# Engineering a nanobody against an Alcanivorax DUF4124 protein

The target was a DUF4124 domain-containing protein from Alcanivorax.

Target sequence: MIRLIICTLLMASATMARAGDCYYYWTHQCVEVIDASQRQLQQNILISPSINYLQSDGQSCEAAAEARQQPLMERVLSAFNERAQKIRACDAPLASVTLRVFDSPRKATWYFDRTIRPSENKNVVTVDNLPPL

Starting nanobody, numbered sequentially along the chain: QVQLQESGGGLVQPGGSLRLSCAASGSISSFDELGWYRQDPGKGRELVALILPGDILAYAGSVKGRFTISRDNAKNTVYLEMSSLKPEDTAVYYCNAVKDLGRYISEDFWGQGTQVTVSS

Structure prediction before any mutation:
Amino acid sequence: MIRLIICTLLMASATMARAGDCYYYWTHQCVEVIDASQRQLQQNILISPSINYLQSDGQSCEAAAEARQQPLMERVLSAFNERAQKIRACDAPLASVTLRVFDSPRKATWYFDRTIRPSENKNVVTVDNLPPL
Amino acid sequence: QVQLQESGGGLVQPGGSLRLSCAASGSISSFDELGWYRQDPGKGRELVALILPGDILAYAGSVKGRFTISRDNAKNTVYLEMSSLKPEDTAVYYCNAVKDLGRYISEDFWGQGTQVTVSS
Repeated sequence: MIRLIICTLLMASATMARAGDCYYYWTHQCVEVIDASQRQLQQNILISPSINYLQSDGQSCEAAAEARQQPLMERVLSAFNERAQKIRACDAPLASVTLRVFDSPRKATWYFDRTIRPSENKNVVTVDNLPPL
Repeated sequence: QVQLQESGGGLVQPGGSLRLSCAASGSISSFDELGWYRQDPGKGRELVALILPGDILAYAGSVKGRFTISRDNAKNTVYLEMSSLKPEDTAVYYCNAVKDLGRYISEDFWGQGTQVTVSS
């Protein structure tokens, strides 16, 4: 007796961001050449400890983040430079740090997790004491 | 189909400077990596400098602080500015460009090389 499993195609509900919900983290990466003859590279990543949230208040996430990041840049750079010097990576002082911003929690999680995922020749460290946007 | 041509090599005294150029026959803005390599006679080719995606620069430890890689997309040219040159920098310098075609496939392009000789 063949049991017909009609799998109702349960479309897995993607988590949907609501209008005005924005997700962000700060990051910086640099690359060192550890073996020039073998083209072996060491990736160093400094990154927020977690994904953060902001409400855009009627702007796009990009516009809201751009408007809010400028007054924080000195503090963010200071925190990143302190960490970079401690781990002896990325030739401090850093000239810039990247703010990654998303309007989808699923995209933010995908990129963040891919960035922190362990791999050979990849060094990931978190930067504490970052101000909220 | 993209051709790379290096120029700017020559003979220079220790402590001197040179600027290498790599002219591409097509647009360099579409490449995923641009780089300079060098090779001594009888030795393998070694990495000197890279431009990686996101304009991330990487340098071999032996040249860091002395060499600068850059590009001019309008001129389809990659540069290597070399300063504080040492005899151990003597080599043939090769320009390299890599285009990622997706699905683990890439195209590699190489120039013919330009000789740099650092000697008193």

All structures and changes in binding were predicted by computation rather than measured.

## CDR1 and CDR2 along the target's strands

The first variant changed the binder's glutamate 33 and leucine 50 to tryptophan. Glu33 had formed a salt bridge with target Arg39, and Leu50 had rested against target Leu41. The model suggested that the pair greatly hindered recognition, and the starting design remained the baseline. No reliable complex emerged, perhaps because the bulky rings did not fit or the charge pair was lost.

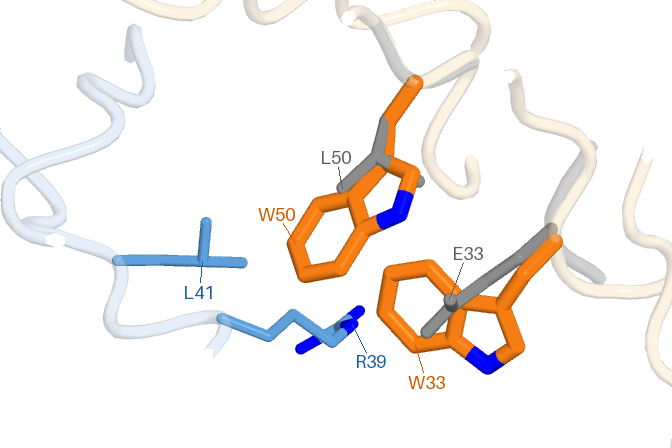
Tryptophans 33 and 50 are overlaid on the baseline pose near target Arg39 and Leu41, with old side chains gray, new ones orange and target residues blue. Throughout, dashed lines are the polar contacts of just the one model drawn; a bond that most other predictions lack is treated as absent in the text.

Next came isoleucine 56 to alanine and arginine 103 to phenylalanine. Ile56 had touched target Gln29 and Val31, while Arg103 in CDR3 had no steady partner. These changes increased predicted affinity, and both entered the baseline. Ala56 kept only the Gln29 contact, Phe103 found no steady partner, and the backbone of binder Pro53 gained a hydrogen bond to Gln29. The smaller residue may have let CDR2 settle closer, although neither substitution was tested alone.

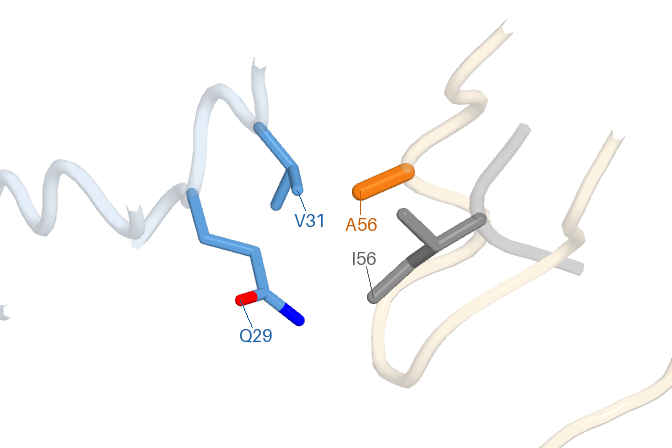
Isoleucine 56 to alanine is shown beside target Gln29 and Val31.

Glutamate 33 to serine and alanine 56 to glutamate altered the partners of target Arg39 and Gln29, respectively. The prediction was that binding weakened greatly, so neither was kept. The nanobody could not be placed with confidence. Serine could not preserve the salt bridge, and glutamate may have been too large for position 56.

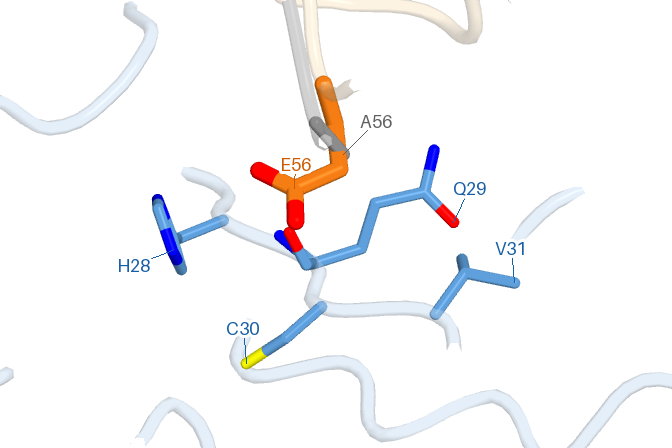
Alanine 56 to glutamate is shown with target His28, Gln29, Cys30 and Val31.

Another variant combined glutamate 33 to glutamine, alanine 56 to isoleucine and leucine 57 to proline. The first two sites had contacted target Arg39 and Gln29, while Leu57 had grazed target Val31. There was reason to expect weaker binding, and the baseline stood. Gln33 held Arg39 by a hydrogen bond instead of a salt bridge, Ile56 regained Val31, and Pro57 still grazed it. Binder Pro53 lost its hydrogen bond, plausibly adding to the cost of the missing charge.

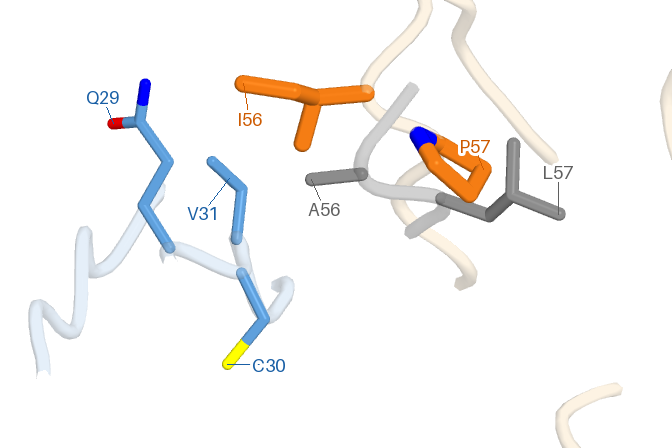
Alanine 56 to isoleucine and leucine 57 to proline appear beside target Gln29, Cys30 and Val31.

## CDR2 around target Val31 and Leu41

Leucine 52 to proline, proline 53 to alanine and tyrosine 59 to phenylalanine came together. Leu52 had lain against target Val31, Pro53 had bonded to target Gln29, and Tyr59 had brushed target Val33. The set amounted to a large downgrade in predicted binding and was dropped. No dependable pose was found; moving a proline may have reshaped the loop.

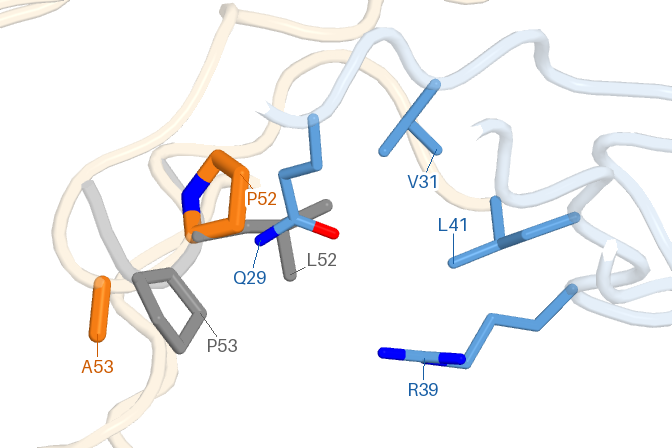
Leucine 52 to proline and proline 53 to alanine are overlaid on the baseline pose near target Gln29, Val31, Arg39 and Leu41.

The next substitutions were proline 53 to glycine, leucine 57 to arginine and alanine 58 to leucine. Pro53 had bonded to target Gln29, while Ala58 and, marginally, Leu57 had met target Val31. Grafting these onto the baseline greatly loosened its modelled grip, and they were discarded. With no trustworthy complex to inspect, added flexibility and crowding at Val31 were only possible explanations.

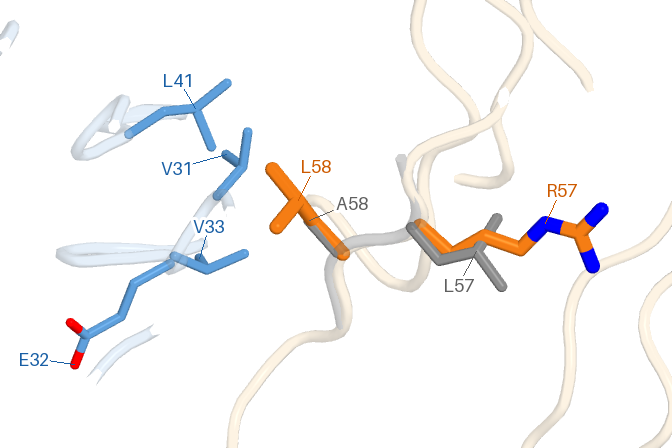
Alanine 58 to leucine and leucine 57 to arginine are overlaid on the baseline pose near target Val31, Glu32, Val33 and Leu41.

Leucine 50 to glutamine and tyrosine 59 to leucine changed the contact with target Leu41 and the light touch on target Val33. The model suggested much poorer recognition, so the baseline was retained. The binding arrangement became uncertain, possibly in part because a polar amide suited Leu41 poorly.

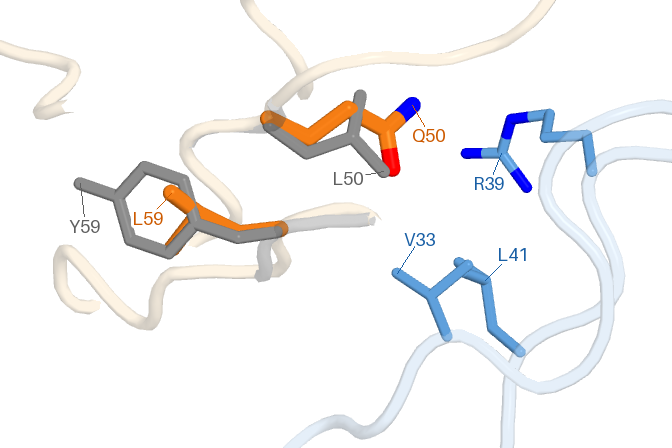
Leucine 50 to glutamine and tyrosine 59 to leucine are overlaid on the baseline pose near target Val33, Arg39 and Leu41.

Leucine 52 to tryptophan and alanine 56 to valine enlarged the residues facing target Val31 and Gln29. The changes decreased computed affinity and were not kept. Trp52 reached target Leu41 as well as Val31, and Val56 still met Gln29, but the hydrogen bond from binder Pro53 disappeared. The extra bulk may have held the loop's backbone away from the target.

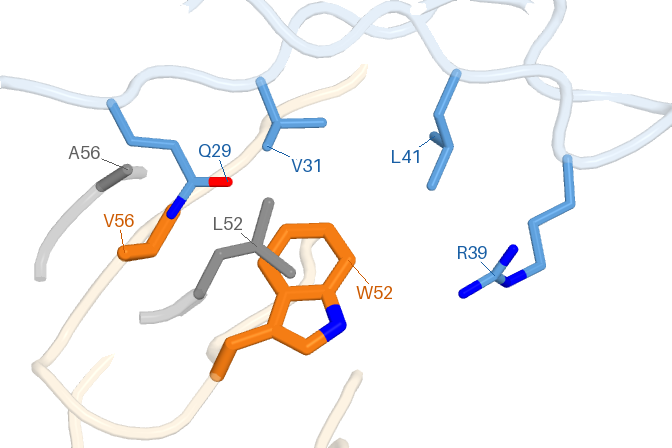
Leucine 52 to tryptophan and alanine 56 to valine appear with target Gln29, Val31, Arg39 and Leu41.

A further variant carried leucine 52 to threonine, alanine 58 to valine and tyrosine 59 to histidine. Leu52 and Ala58 had both pressed against target Val31, and Tyr59 had skimmed target Val33. This was a large predicted downgrade, and the baseline stayed. No convincing pose resulted. Threonine and valine both branch near the backbone, which may have spoiled the fit around Val31.

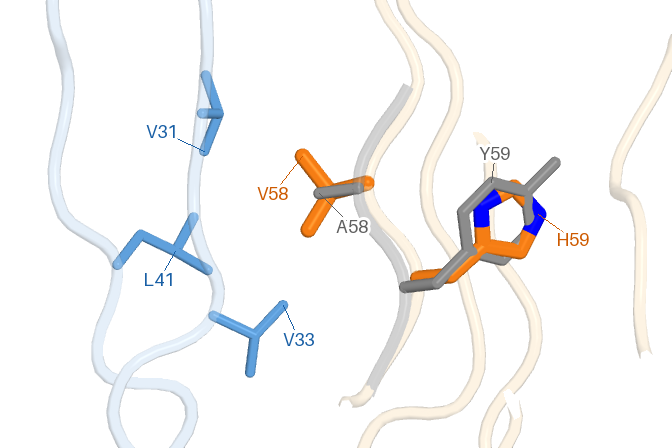
Alanine 58 to valine and tyrosine 59 to histidine are overlaid on the baseline pose near target Val31, Val33 and Leu41.

Leucine 50 to tyrosine was paired with glycine 54 to leucine. Leu50 had contacted target Leu41, while Gly54 had only just reached target Thr98. Adding the pair greatly loosened the predicted grip, and it was set aside. The complex was poorly defined. Tyrosine may have crowded Leu41, or the loop may have needed glycine's backbone freedom.

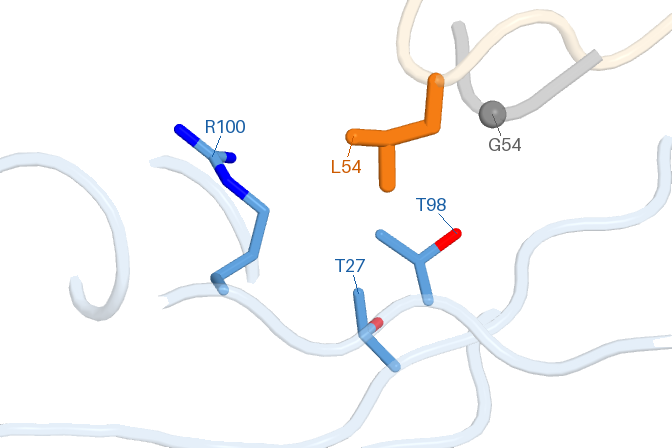
Glycine 54 to leucine is shown near target Thr27, Thr98 and Arg100.

Leucine 50 to phenylalanine, proline 53 to serine and tyrosine 59 to phenylalanine altered residues that had met target Leu41, Gln29 and, faintly, Val33. The model suggested that recognition suffered greatly, and none was retained. It offered no secure placement. Hydrophobicity at position 50 may not have been enough without leucine's shape, although the other substitutions could equally have been responsible.

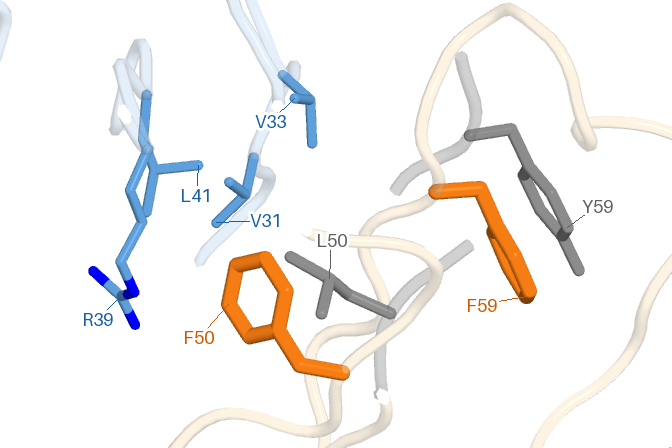
Leucine 50 and tyrosine 59, each changed to phenylalanine, appear with target Val31, Val33, Arg39 and Leu41.

## The CDR2 loop and CDR3

Glycine 54 to glutamate, alanine 56 to isoleucine and aspartate 100 to valine spanned both loops. Gly54 had grazed target Thr98, Ala56 had contacted target Gln29, and Asp100 had lacked a steady partner. The changes lowered predicted affinity, leaving the baseline in place. Glu54 brushed Gln29, Ile56 added target Val31, Val100 stayed unengaged, and binder Lys64 gained packing against target Asp91. Losing the hydrogen bonds from binder Tyr37 to target Arg39 and from binder Pro53 to Gln29 probably outweighed these gains.

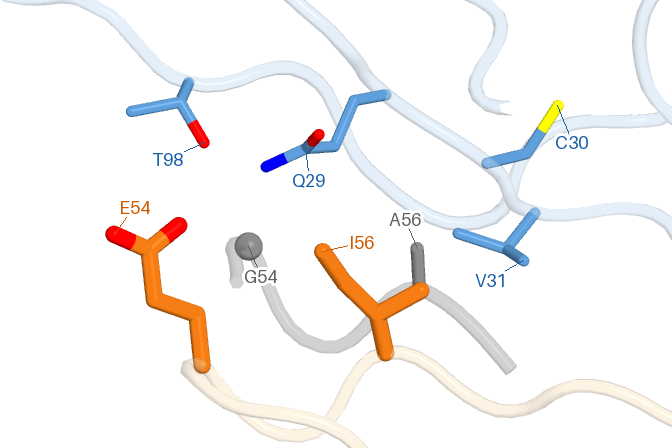
Alanine 56 to isoleucine and glycine 54 to glutamate appear with target Gln29, Cys30, Val31 and Thr98.

Leucine 50 to serine accompanied changes of leucine 57 and alanine 58 to phenylalanine. Leu50 had rested on target Leu41, and Ala58 on target Val31, which Leu57 grazed. There was reason to expect much weaker binding, and the variant was dropped. No reliable pose formed. Serine may have left a gap at Leu41 while a ring at position 58 crowded the strand.

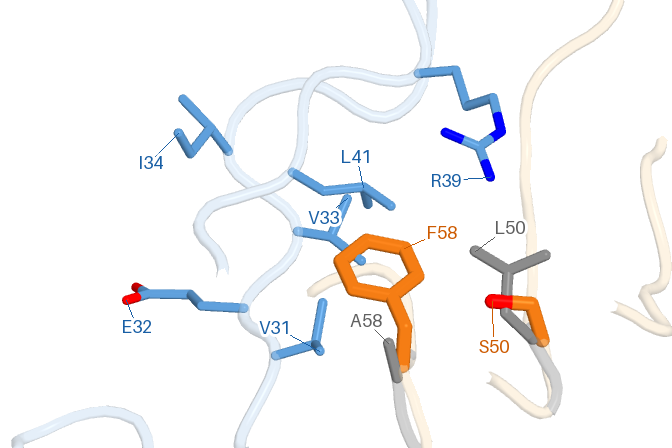
Alanine 58 to phenylalanine and leucine 50 to serine are overlaid on the baseline pose near target residues including Val31, Val33 and Leu41.

Alanine 56 to leucine and aspartate 100 to proline changed a neighbor of target Gln29 and a residue without steady contacts. Together they were a downgrade to modelled binding and were not adopted. Leu56 added target Val31, Pro100 remained unengaged, and binder Lys64 settled against target Asp91. The hydrogen bonds from binder Tyr37 and Pro53 vanished again, suggesting that extra packing did not compensate for them.

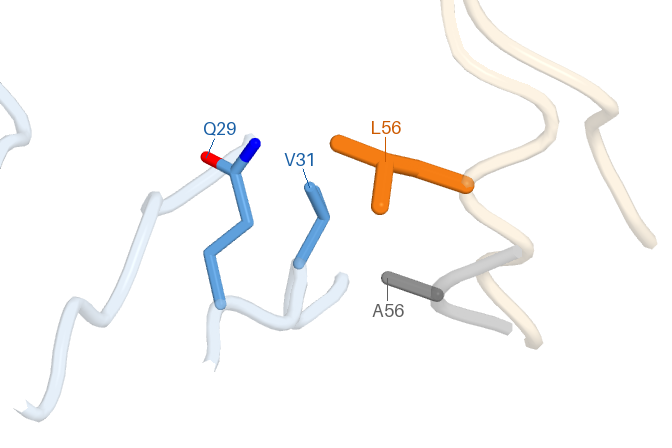
Alanine 56 to leucine is shown beside target Gln29 and Val31.

Proline 53 to glutamate, alanine 56 to glycine and leucine 57 to tyrosine followed. Pro53 and Ala56 had both engaged target Gln29, and Leu57 had skimmed target Val31. Grafting them onto the baseline greatly loosened its predicted grip, so they were discarded. Yet Glu53 kept the backbone hydrogen bond and formed salt bridges with target Arg100 and Arg114, and binder Asp100 also met Arg114. Gly56 and Tyr57 made only glancing contacts. The contacts did not explain so large a loss, though removing proline and adding glycine may have made the loop too mobile.

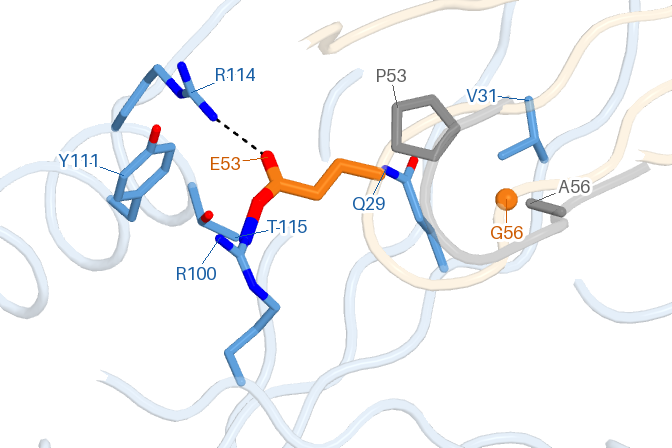
Proline 53 to glutamate and alanine 56 to glycine appear with target residues including Gln29, Val31, Arg100 and Arg114.

Leucine 57 to threonine was combined with tyrosine 104 to glycine and isoleucine 105 to aspartate. Leu57 had brushed target Val31, and neither CDR3 residue had held a steady contact. There was reason to expect much stronger binding, and all three entered the baseline. Thr57 only grazed Val31, Gly104 lightly touched target Trp110, and Asp105 had no steady partner. The gains lay nearby: binder Asp100 packed against and hydrogen-bonded to target Tyr111, which also bonded to the backbone of binder Gly102. The substitutions may have let CDR3 rearrange against the target helix, though their individual contributions were unresolved.

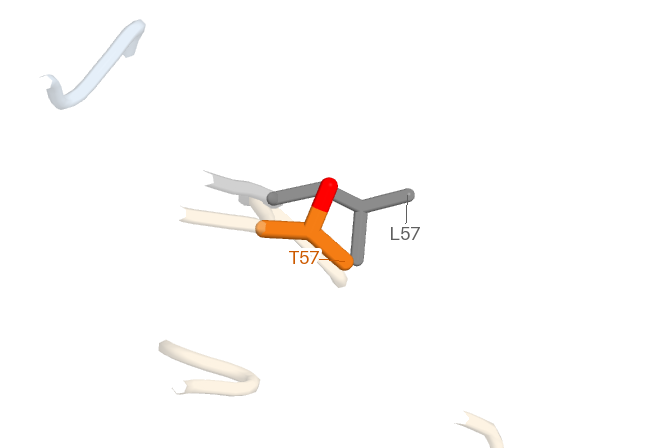
Leucine 57 to threonine is shown with no target residue near enough to draw.

## The whole interface

The best design was predicted to bind far better than the starting nanobody. It carried isoleucine 56 to alanine, leucine 57 to threonine, arginine 103 to phenylalanine, tyrosine 104 to glycine and isoleucine 105 to aspartate.

Final sequence: QVQLQESGGGLVQPGGSLRLSCAASGSISSFDELGWYRQDPGKGRELVALILPGDATAYAGSVKGRFTISRDNAKNTVYLEMSSLKPEDTAVYYCNAVKDLGFGDSEDFWGQGTQVTVSS

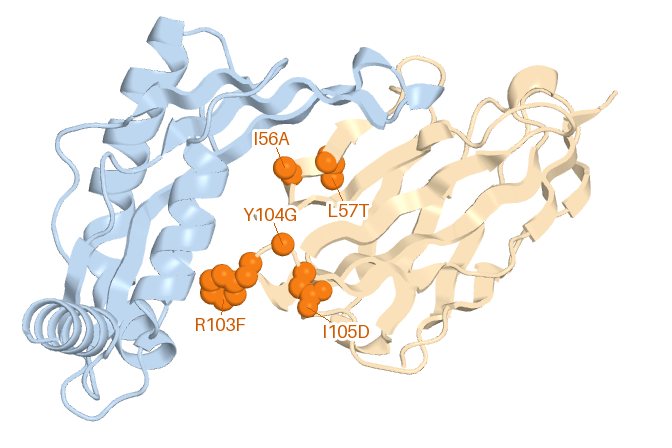
The final complex is shown with the target pale blue, the binder pale orange and the substituted side chains as orange spheres.

The predictions favored modestly sized nonpolar side chains along the target's strands: binder Leu50 against Leu41, and binder Leu52 and Ala58 against Val31. They also favored an acidic residue at binder position 33, which joined binder Tyr37 in holding target Arg39. Framework residues Glu46 and Leu47, never varied, contacted target Ala36, with Leu47 also reaching target Val33. Alanine at binder position 56 suited the backbone hydrogen bond from Pro53 to target Gln29.

On the target helix, the favored design placed binder Asp100 in hydrogen bonds with Tyr111 and a salt bridge with Arg114, supported by the backbone bond from binder Gly102. The aromatic ring of binder Phe103 lay against target Arg106, Lys107 and Trp110.

The predictions disfavored variants that removed the charge of binder Glu33, enlarged positions 56 or 58, or replaced Leu50, Leu52, Pro53 or Gly54. Because every variant combined substitutions, these were recurring patterns rather than isolated effects. Added packing did not improve predicted binding when existing hydrogen bonds were lost with it.